Substitutions in a nanobody designed against a plant E2 enzyme

The target is an E2 ubiquitin-conjugating enzyme from a flowering plant (Mesangiospermae), a member of the family that carries activated ubiquitin on its way to substrate proteins. The site is a surface of helices and neighbouring loops, and the binder is a nanobody (VHH) of 114 residues.

Target sequence: MASPSQASLLLQKQLKDLCKNPVDGFSAGLVDEMKLEFDCFVKFLFLWVIELSDGGFFNAIMTFPQNYPNSPPTVRFTSEVWHPNVYSDGKVCISILHPPGDDPNGYELASERWTPVHTVESIVLSIISMLSSPNDESPANVEAAKEWRERRDDFKKKVGRCVRRSQEMM

Starting nanobody sequence: QVQLVESGGGLVQVGGSLRLSCVVSGSISRLGIMGWYRQAPGKRREMVADINTGGLTAYAGSVKGRFTISRDNAKKTSYLQMNNVKPEDTGVYYCRLFSRRDYWGQGTQVTVSS

Predicted complex (target, then binder):
């Protein structure tokens, strides 16, 4: 085994800390040195309009760069998710996962983008918050954002389908 | 419930120093990212500094090298050491705790006299 990288040692510590104080509805494990697989169990919290009695079990992969924590990980749902801030291929689009520093076009403040203070825990909490409170002003999935704003019943049907499929894969 | 209480604000001369403190009280199961934000009159609230539970920090460019954030996890306290202050540092300084949600203090006024 090669010597652990500084990023890998930091990730191990952050995962250990999270295991000591688990986030409700979340469990995580390392796939390998630089990849974290996690489950989100969302019960009655995935957008306050969900009508299903049981919550969904969504799986995601968080992939960390070699210079972590200087650069953000990527997060991609491997379960099917219908959400304004999740691309059709599952990639999560929230400001804290965007490259660090000033946006040269001025769309995001540097403080809203990635900074090295973020941890596995803060990212998970941000994703859980995103799932419950979509940001439809700069969507990753335009159709989901439009349904959220204008056709809430259609949105609820598609989210319900995603939840049911997540339960079947359990 | 959870409260954030700032202290240490006040009047300081240009080039001087001031230390702000923020104590988290109440029932909270996890401390997360602690930070300081400020708002000058007529401007948006801006980040000044953040620090995570492991001690990694981030600073706004305008304060880097002059301000230092630190924390004492046992005392549930964050500190902002402000050195070589400038007139543009004038504003209300807010303590922030990001845990399951954002918690904010009431703010403490810092005024830099020229």
């Amino acid at each position: 085994m090669a010597s652990p990288s500084q990023a890998s040692l930091l990730l191990q510590k952050q995962l250990k800390d999270l295991c000591k104080n688990p986030v409700d509805g979340f469990s995580a494990g390392l796939v390998d040195e630089m990849k974290l697989e996690f489950d989100c169990f969302v019960k009655f919290l995935f957008l306050w309009v969900i009508e299903l009695s049981d919550g969904g079990f969504f799986n995601a992969i968080m992939t960390f760069p070699q210079n972590y924590p200087n650069s953000p990980p990527t997060v991609r749902f491997t379960s099917e998710v219908w959400h304004p801030n999740v691309y059709s291929d599952g990639k999560v689009c929230i400001s804290i996962l965007h490259p660090p520093g000033d946006d040269p076009n001025g769309y995001e403040l540097a403080s809203e983008r990635w900074t090295p203070v973020h941890t596995v825990e803060s990212i998970v909490l941000s994703i859980i918050s995103m799932l419950s409170s979509p940001n439809d002003e700069s969507p990753a999935n335009v159709e989901a954002a439009k349904e959220w704003r204008e056709r809430r019943d259609d949105f609820k049907k598609k989210v319900g389908r995603c939840v049911r499929r997540s339960q079947e894969m359990m | 419930q959870v409260q954030l209480v700032e202290s240490g604000g006040g009047l300081v001369q240009v080039g001087g120093s001031l230390r702000l403190s923020c104590v988290v009280s109440g029932s909270i199961s996890r401390l997360g990212i602690m930070g300081w934000y400020r708002q000058a009159p007529g401007k948006r609230r801006e980040m000044v500094a953040d620090i995570n539970t492991g001690g990694l920090t981030a600073y706004a460019g305008s304060v880097k090298g002059r301000f230092t954030i630190s924390r004492d996890n046992a005392k549930k306290t964050s500190y902002l050491q402000m050195n070589n202050v400038k007139p543009e540092d004038t504003g209300v300084y807010y303590c922030r705790l990001f845990s399951r949600r954002d918690y904010w203090g009431q703010g403490t006024q810092v005024t830099v006299s020229s």

Residues are numbered sequentially along each chain, not by an antibody scheme. The target's helices contribute Leu10, Lys13, Gln14, Asp17, Leu18, Ser111, Glu121, Ser122 and Leu125 to the site. Its loops add Asn21, Pro22, Val23, Pro69 and the stretch from Thr115 to Thr119. All structures and effects on binding described here are computed rather than measured, so they may be mistaken.

Each step makes a substitution in the working design, meaning the best design so far. At first this is the starting nanobody, which cannot be placed on the target with any certainty.

Step 1, T57N in CDR2, is predicted to be deleterious. It trades a branched hydroxyl side chain for an amide of similar size. Neither version has a reliable position on the target, so there are no contacts to explain the difference. The working design keeps Thr57.

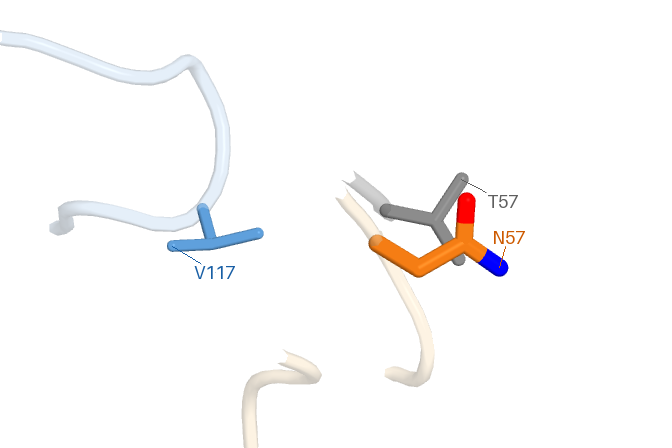
The T57N substitution near target Val117, with the old side chain in gray, the new one in orange and the target in blue, as in all the close-ups. Throughout, dashed lines are the polar contacts of just the one model drawn; a bond that most other predictions lack is treated as absent in the text.

In step 2, S29N in CDR1, predicted affinity is lower. Asparagine is polar like serine but takes up more room. The binding mode is unresolved both before and after the change, which leaves the cause open, and Ser29 stays.

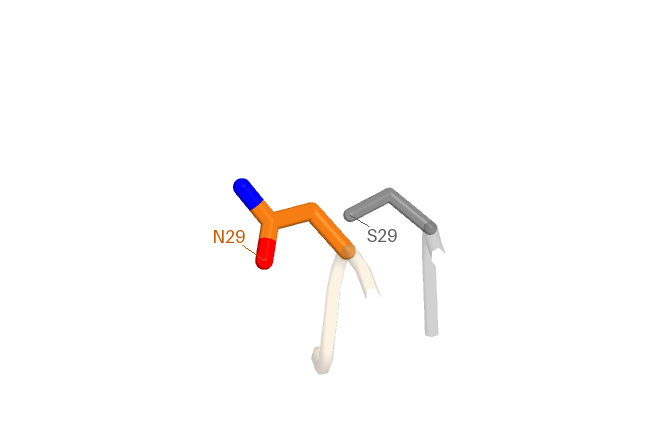
The S29N substitution, with no target residue near enough to be drawn.

Step 3 makes R30T, also in CDR1, and is predicted to boost binding. With Arg30 the nanobody has no settled placement, whereas with Thr30 it takes up a defined one, in which the threonine rests against target Asn21. A plausible reading is that a long, positively charged side chain is hard to accommodate here and a short one lets the loop approach the target. R30T is carried into the working design.

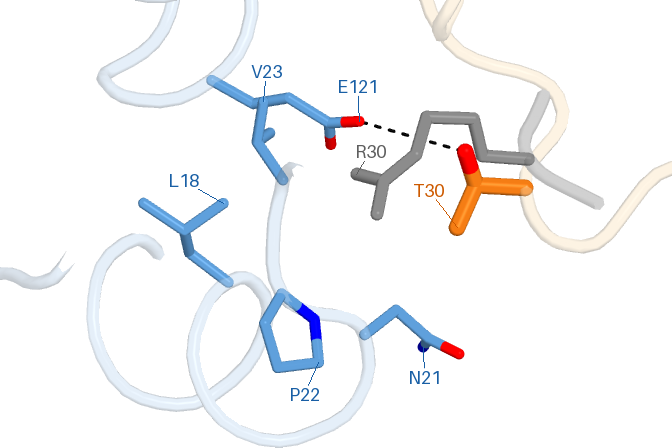
The R30T substitution with target Leu18, Asn21, Pro22, Val23 and Glu121.

Step 4, R100Y in CDR3, is expected to hurt. In the working design, Arg100 donates hydrogen bonds to the backbone of target Asn21 and Pro22, lies against Asn21 and Val23, and forms a salt bridge with Glu121. Tyrosine has no positive charge, and its hydroxyl is a poor stand-in for the spread of donors on arginine. The variant can no longer be placed reliably, and Arg100 is retained.

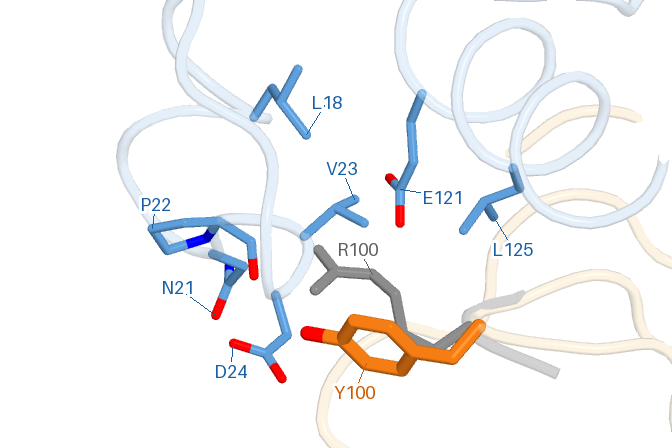
The R100Y variant laid onto the earlier design's pose, with target Leu18, Asn21, Pro22, Val23, Asp24, Glu121 and Leu125.

With R100M in step 5, predicted affinity is much lower. Methionine is long and flexible and could in principle mimic the stem of arginine against target Val23. It cannot pair with Glu121 or donate hydrogen bonds to the target backbone, however, and the modelled complex becomes uncertain. This suggests that reach and nonpolar contact are not enough without the charged tip. The substitution is dropped.

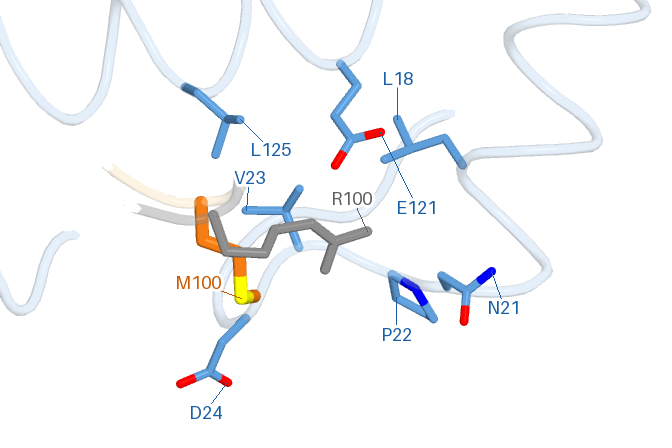
The R100M variant superposed on the earlier design's pose, among target residues including Asn21, Pro22, Val23 and Glu121.

Step 6 introduces F98L in CDR3, which is predicted to diminish binding sharply. The nanobody's Phe98 sits against Ser122 and Leu125 on a target helix, and with leucine in its place no dependable binding mode emerges. Both residues are hydrophobic, so the difference probably lies in size and shape, with a broad, flat ring covering the helix surface better than a smaller, branched group. Phe98 remains.

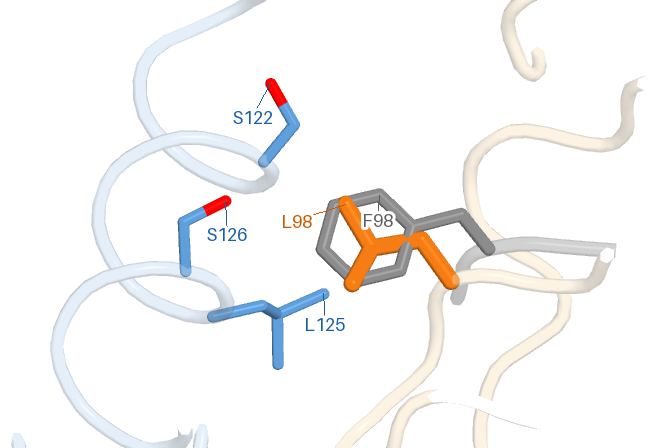
The F98L substitution beside target Ser122, Leu125 and Ser126.

Step 7, L56I in CDR2, is predicted to be beneficial. Leu56 only grazes target Pro69, Pro116 and Val117, while Ile56 makes firm contact with Pro116. The two side chains have the same atoms, but isoleucine branches nearer the backbone. That shape appears to fit the nonpolar proline ring more closely, replacing scattered, glancing contact with a snug one. The working design now contains R30T and L56I.

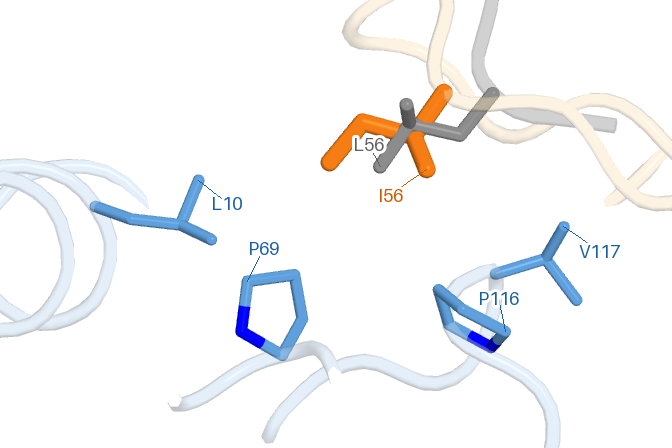
The L56I substitution with target Leu10, Pro69, Pro116 and Val117.

Step 8 tries R100Y on this updated background, where it is predicted to be strongly deleterious. Arg100 here lies along target Val23 and Leu125, still hydrogen bonded to the backbone of Asn21 and Pro22 and still paired with Glu121. With tyrosine the nanobody again loses its defined position. The better fit in CDR2 evidently does not make up for these polar interactions, and the working design is unchanged.

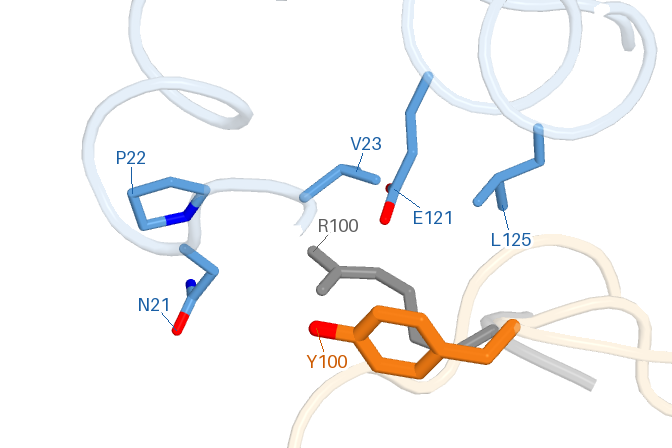
The R100Y variant laid onto the earlier design's pose, with target Asn21, Pro22, Val23, Glu121 and Leu125.

In step 9, T30P in CDR1 lowers predicted affinity. Where Thr30 leans on target Asn21, Pro30 meets Glu121 instead. The effect reaches CDR3, as the nanobody's Arg100 loses both its salt bridge with Glu121 and its hydrogen bond to the Asn21 backbone. Proline may reshape the loop or crowd the glutamate, so that its new contact comes at the cost of more valuable ones. Thr30 is kept.

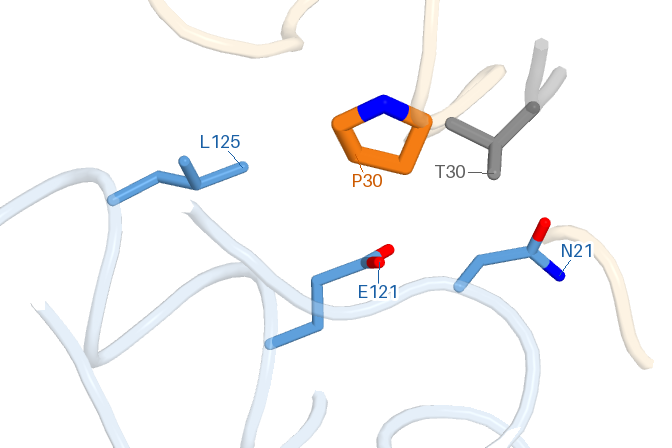
The T30P substitution with target Asn21, Glu121 and Leu125.

Step 10 is G32A in CDR1, and it is expected to hurt. Gly32 has no consistent contact with the target. Ala32 brushes target Glu121, and the nanobody's Phe98 picks up contact with Leu125, so the contacts alone do not account for the loss. The loop may need the backbone freedom of glycine, or a methyl group may be unwelcome beside the carboxylate. The glycine stays.

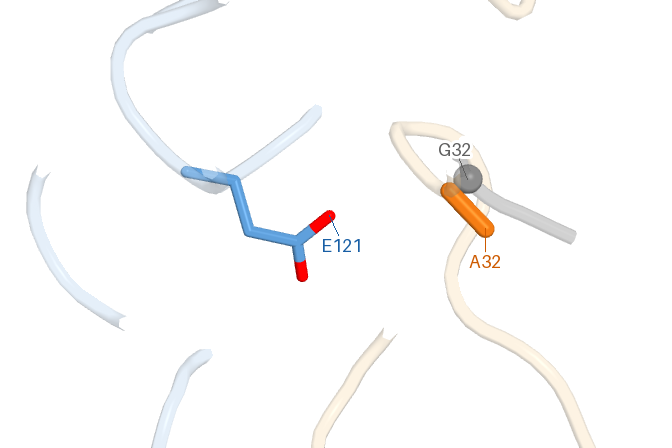
The G32A substitution next to target Glu121.

S29W, in step 11, is predicted to diminish binding greatly. Ser29 in CDR1 does not steadily engage the target, and the tryptophan makes only marginal contact with target Asn21. Meanwhile the nanobody's Arg100 gives up its hydrogen bond to the Asn21 backbone, its contact with Val23 and its salt bridge with Glu121. The bulky ring seems to disturb the arrangement around that arginine while adding little itself. Together with S29N, this points to a preference for a small residue, and serine is retained.

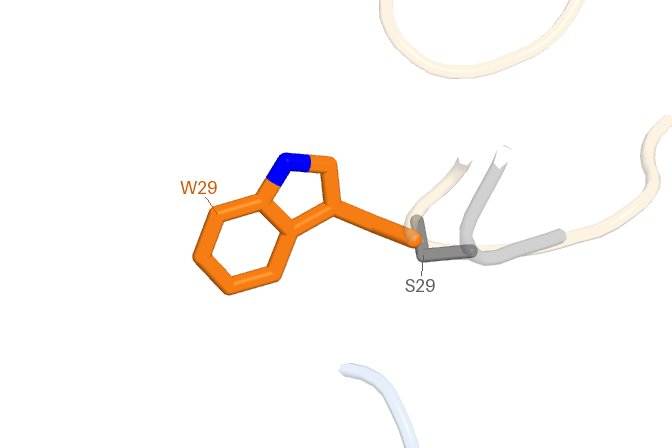
The S29W substitution, with no target residue within drawing distance.

Step 12 applies R100M to the design carrying Ile56, and predicted affinity is far lower. The change removes the group that bonds to the backbone of target Asn21 and Pro22 and balances the charge of Glu121, and the variant has no trustworthy placement. Neither an aromatic nor a flexible hydrophobic residue replaces Arg100 on either background, so it stays.

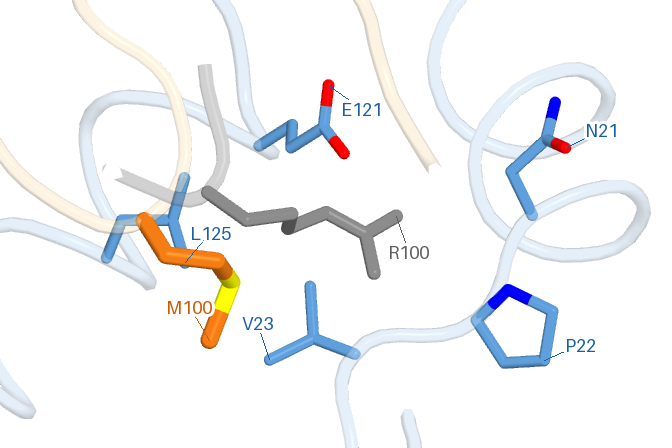
The R100M substitution with target Asn21, Pro22, Val23, Glu121 and Leu125.

Step 13, I33P in CDR1, is expected to hurt badly. Ile33 makes a hydrophobic contact with target Val117, and with proline the position of the nanobody becomes unclear. Proline has a shorter reach, restricts the backbone and lacks an amide hydrogen. The loss could therefore come from the missing contact, from a distorted end to CDR1, or from both. The working design keeps Ile33.

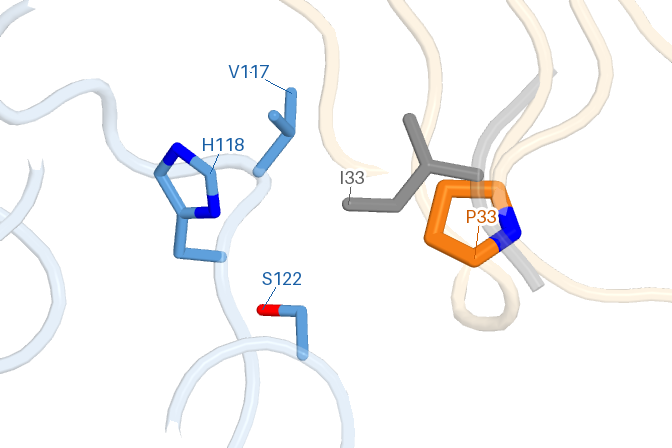
The I33P variant overlaid on the earlier design's pose, with target Val117, His118 and Ser122.

In step 14, T30D is predicted to be neutral. The contact of Thr30 with target Asn21 gives way to an aspartate close to Glu121, a pairing of like charges that would normally be unfavorable. The contacts do not explain why this costs nothing overall. Since threonine and aspartate do about equally well, and arginine and proline less well, a short side chain on an unconstrained backbone may matter more than any particular contact. With no gain from the change, Thr30 remains.

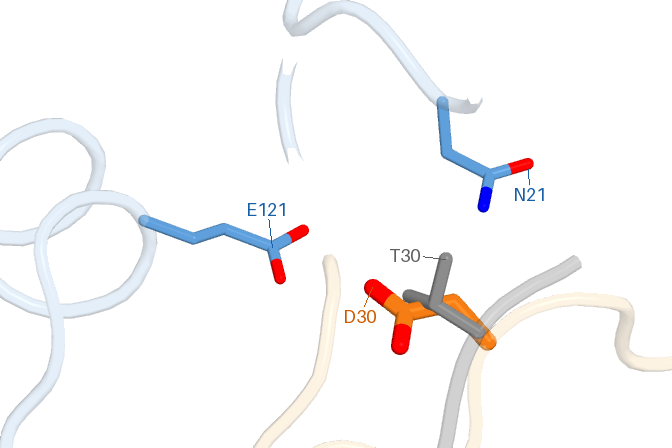
The T30D substitution with target Asn21 and Glu121.

Step 15 makes N52G in CDR2, which is predicted to be highly deleterious. Asn52 hydrogen bonds to the backbone of target Val117 and also nestles against that residue. Glycine has no side chain to do either, and it may loosen the loop as well. The variant lacks a well-defined binding mode, which suggests that the asparagine helps hold CDR2 in register with the target loop. It is left in place.

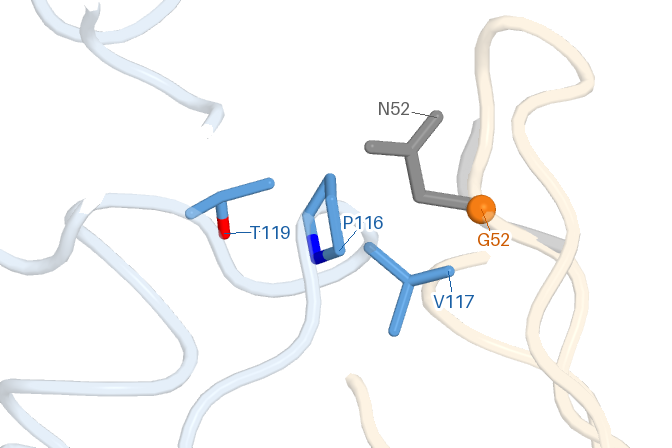
The N52G substitution with target Pro116, Val117 and Thr119.

With G54Y in CDR2 at step 16, predicted affinity is much higher. Gly54 has no lasting contact with the target. Tyr54 lies across target Leu10, Lys13, Gln14 and Asp17 on the N-terminal helix, reaches Thr119 in the adjacent loop, and hydrogen bonds to Asp17. Tyrosine suits such a mixed surface, because its ring can cover leucine and the nonpolar stems of polar residues while its hydroxyl can bond to a carboxylate. The gain probably comes from engaging a patch that glycine leaves empty. G54Y joins the working design.

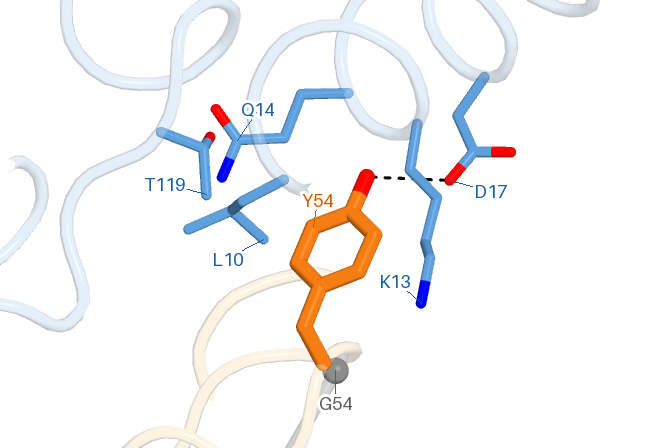
The G54Y substitution with target Leu10, Lys13, Gln14, Asp17 and Thr119.

Step 17, I28V in CDR1, leaves predicted affinity essentially unchanged. Neither isoleucine nor valine makes a persistent contact with the target, and trimming a carbon from a branched hydrophobic side chain presumably does little to the loop. The substitution is not adopted.

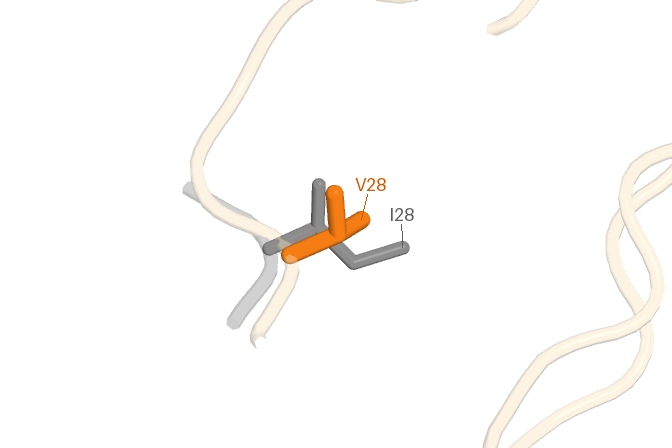
The I28V substitution, with no target residue close enough to show.

The best design overall combines R30T, L56I and G54Y. Its predicted affinity is far higher than that of the starting nanobody, and its interface is modelled with confidence.

Final nanobody sequence: QVQLVESGGGLVQVGGSLRLSCVVSGSISTLGIMGWYRQAPGKRREMVADINTYGITAYAGSVKGRFTISRDNAKKTSYLQMNNVKPEDTGVYYCRLFSRRDYWGQGTQVTVSS

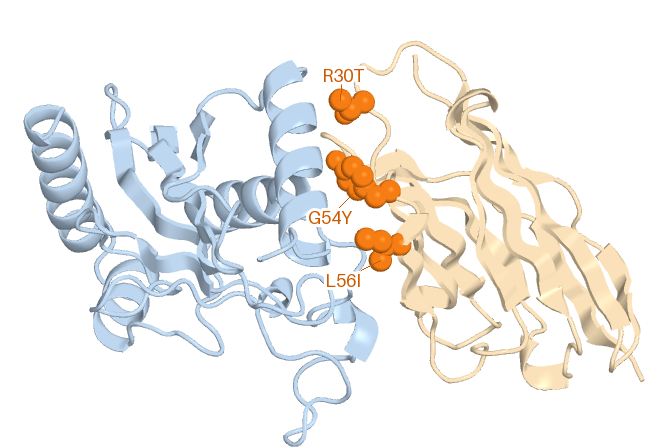
The whole final complex, with the target in pale blue, the nanobody in pale orange and the side chains that differ from the start as orange spheres.

Against this target, the predictions favor an arginine at nanobody position 100, where it can bond to the backbone of target Asn21 and Pro22 and pair with Glu121, along with phenylalanine at 98 against Ser122. In CDR2 they favor tyrosine at 54, covering the N-terminal helix and bonding to target Asp17, and isoleucine over leucine at 56, against Pro116. Target Val117 is another focus of the interface, met by a hydrophobic isoleucine at 33 and a hydrogen-bonding asparagine at 52. The nanobody's Asp50 also contacts Val117, and its framework Met47 contacts target Ser111, but the importance of these two is untested.

In CDR1 the predictions favor small residues: serine at 29, a short polar side chain such as threonine or aspartate at 30, and glycine at 32. They argue against added bulk at 29 or 32, arginine at 30, proline at 30 or 33, and smaller replacements like glycine at 52 or leucine at 98. Most consistently, they disfavor changes that remove Arg100 or pull it away from target Asn21 and Glu121.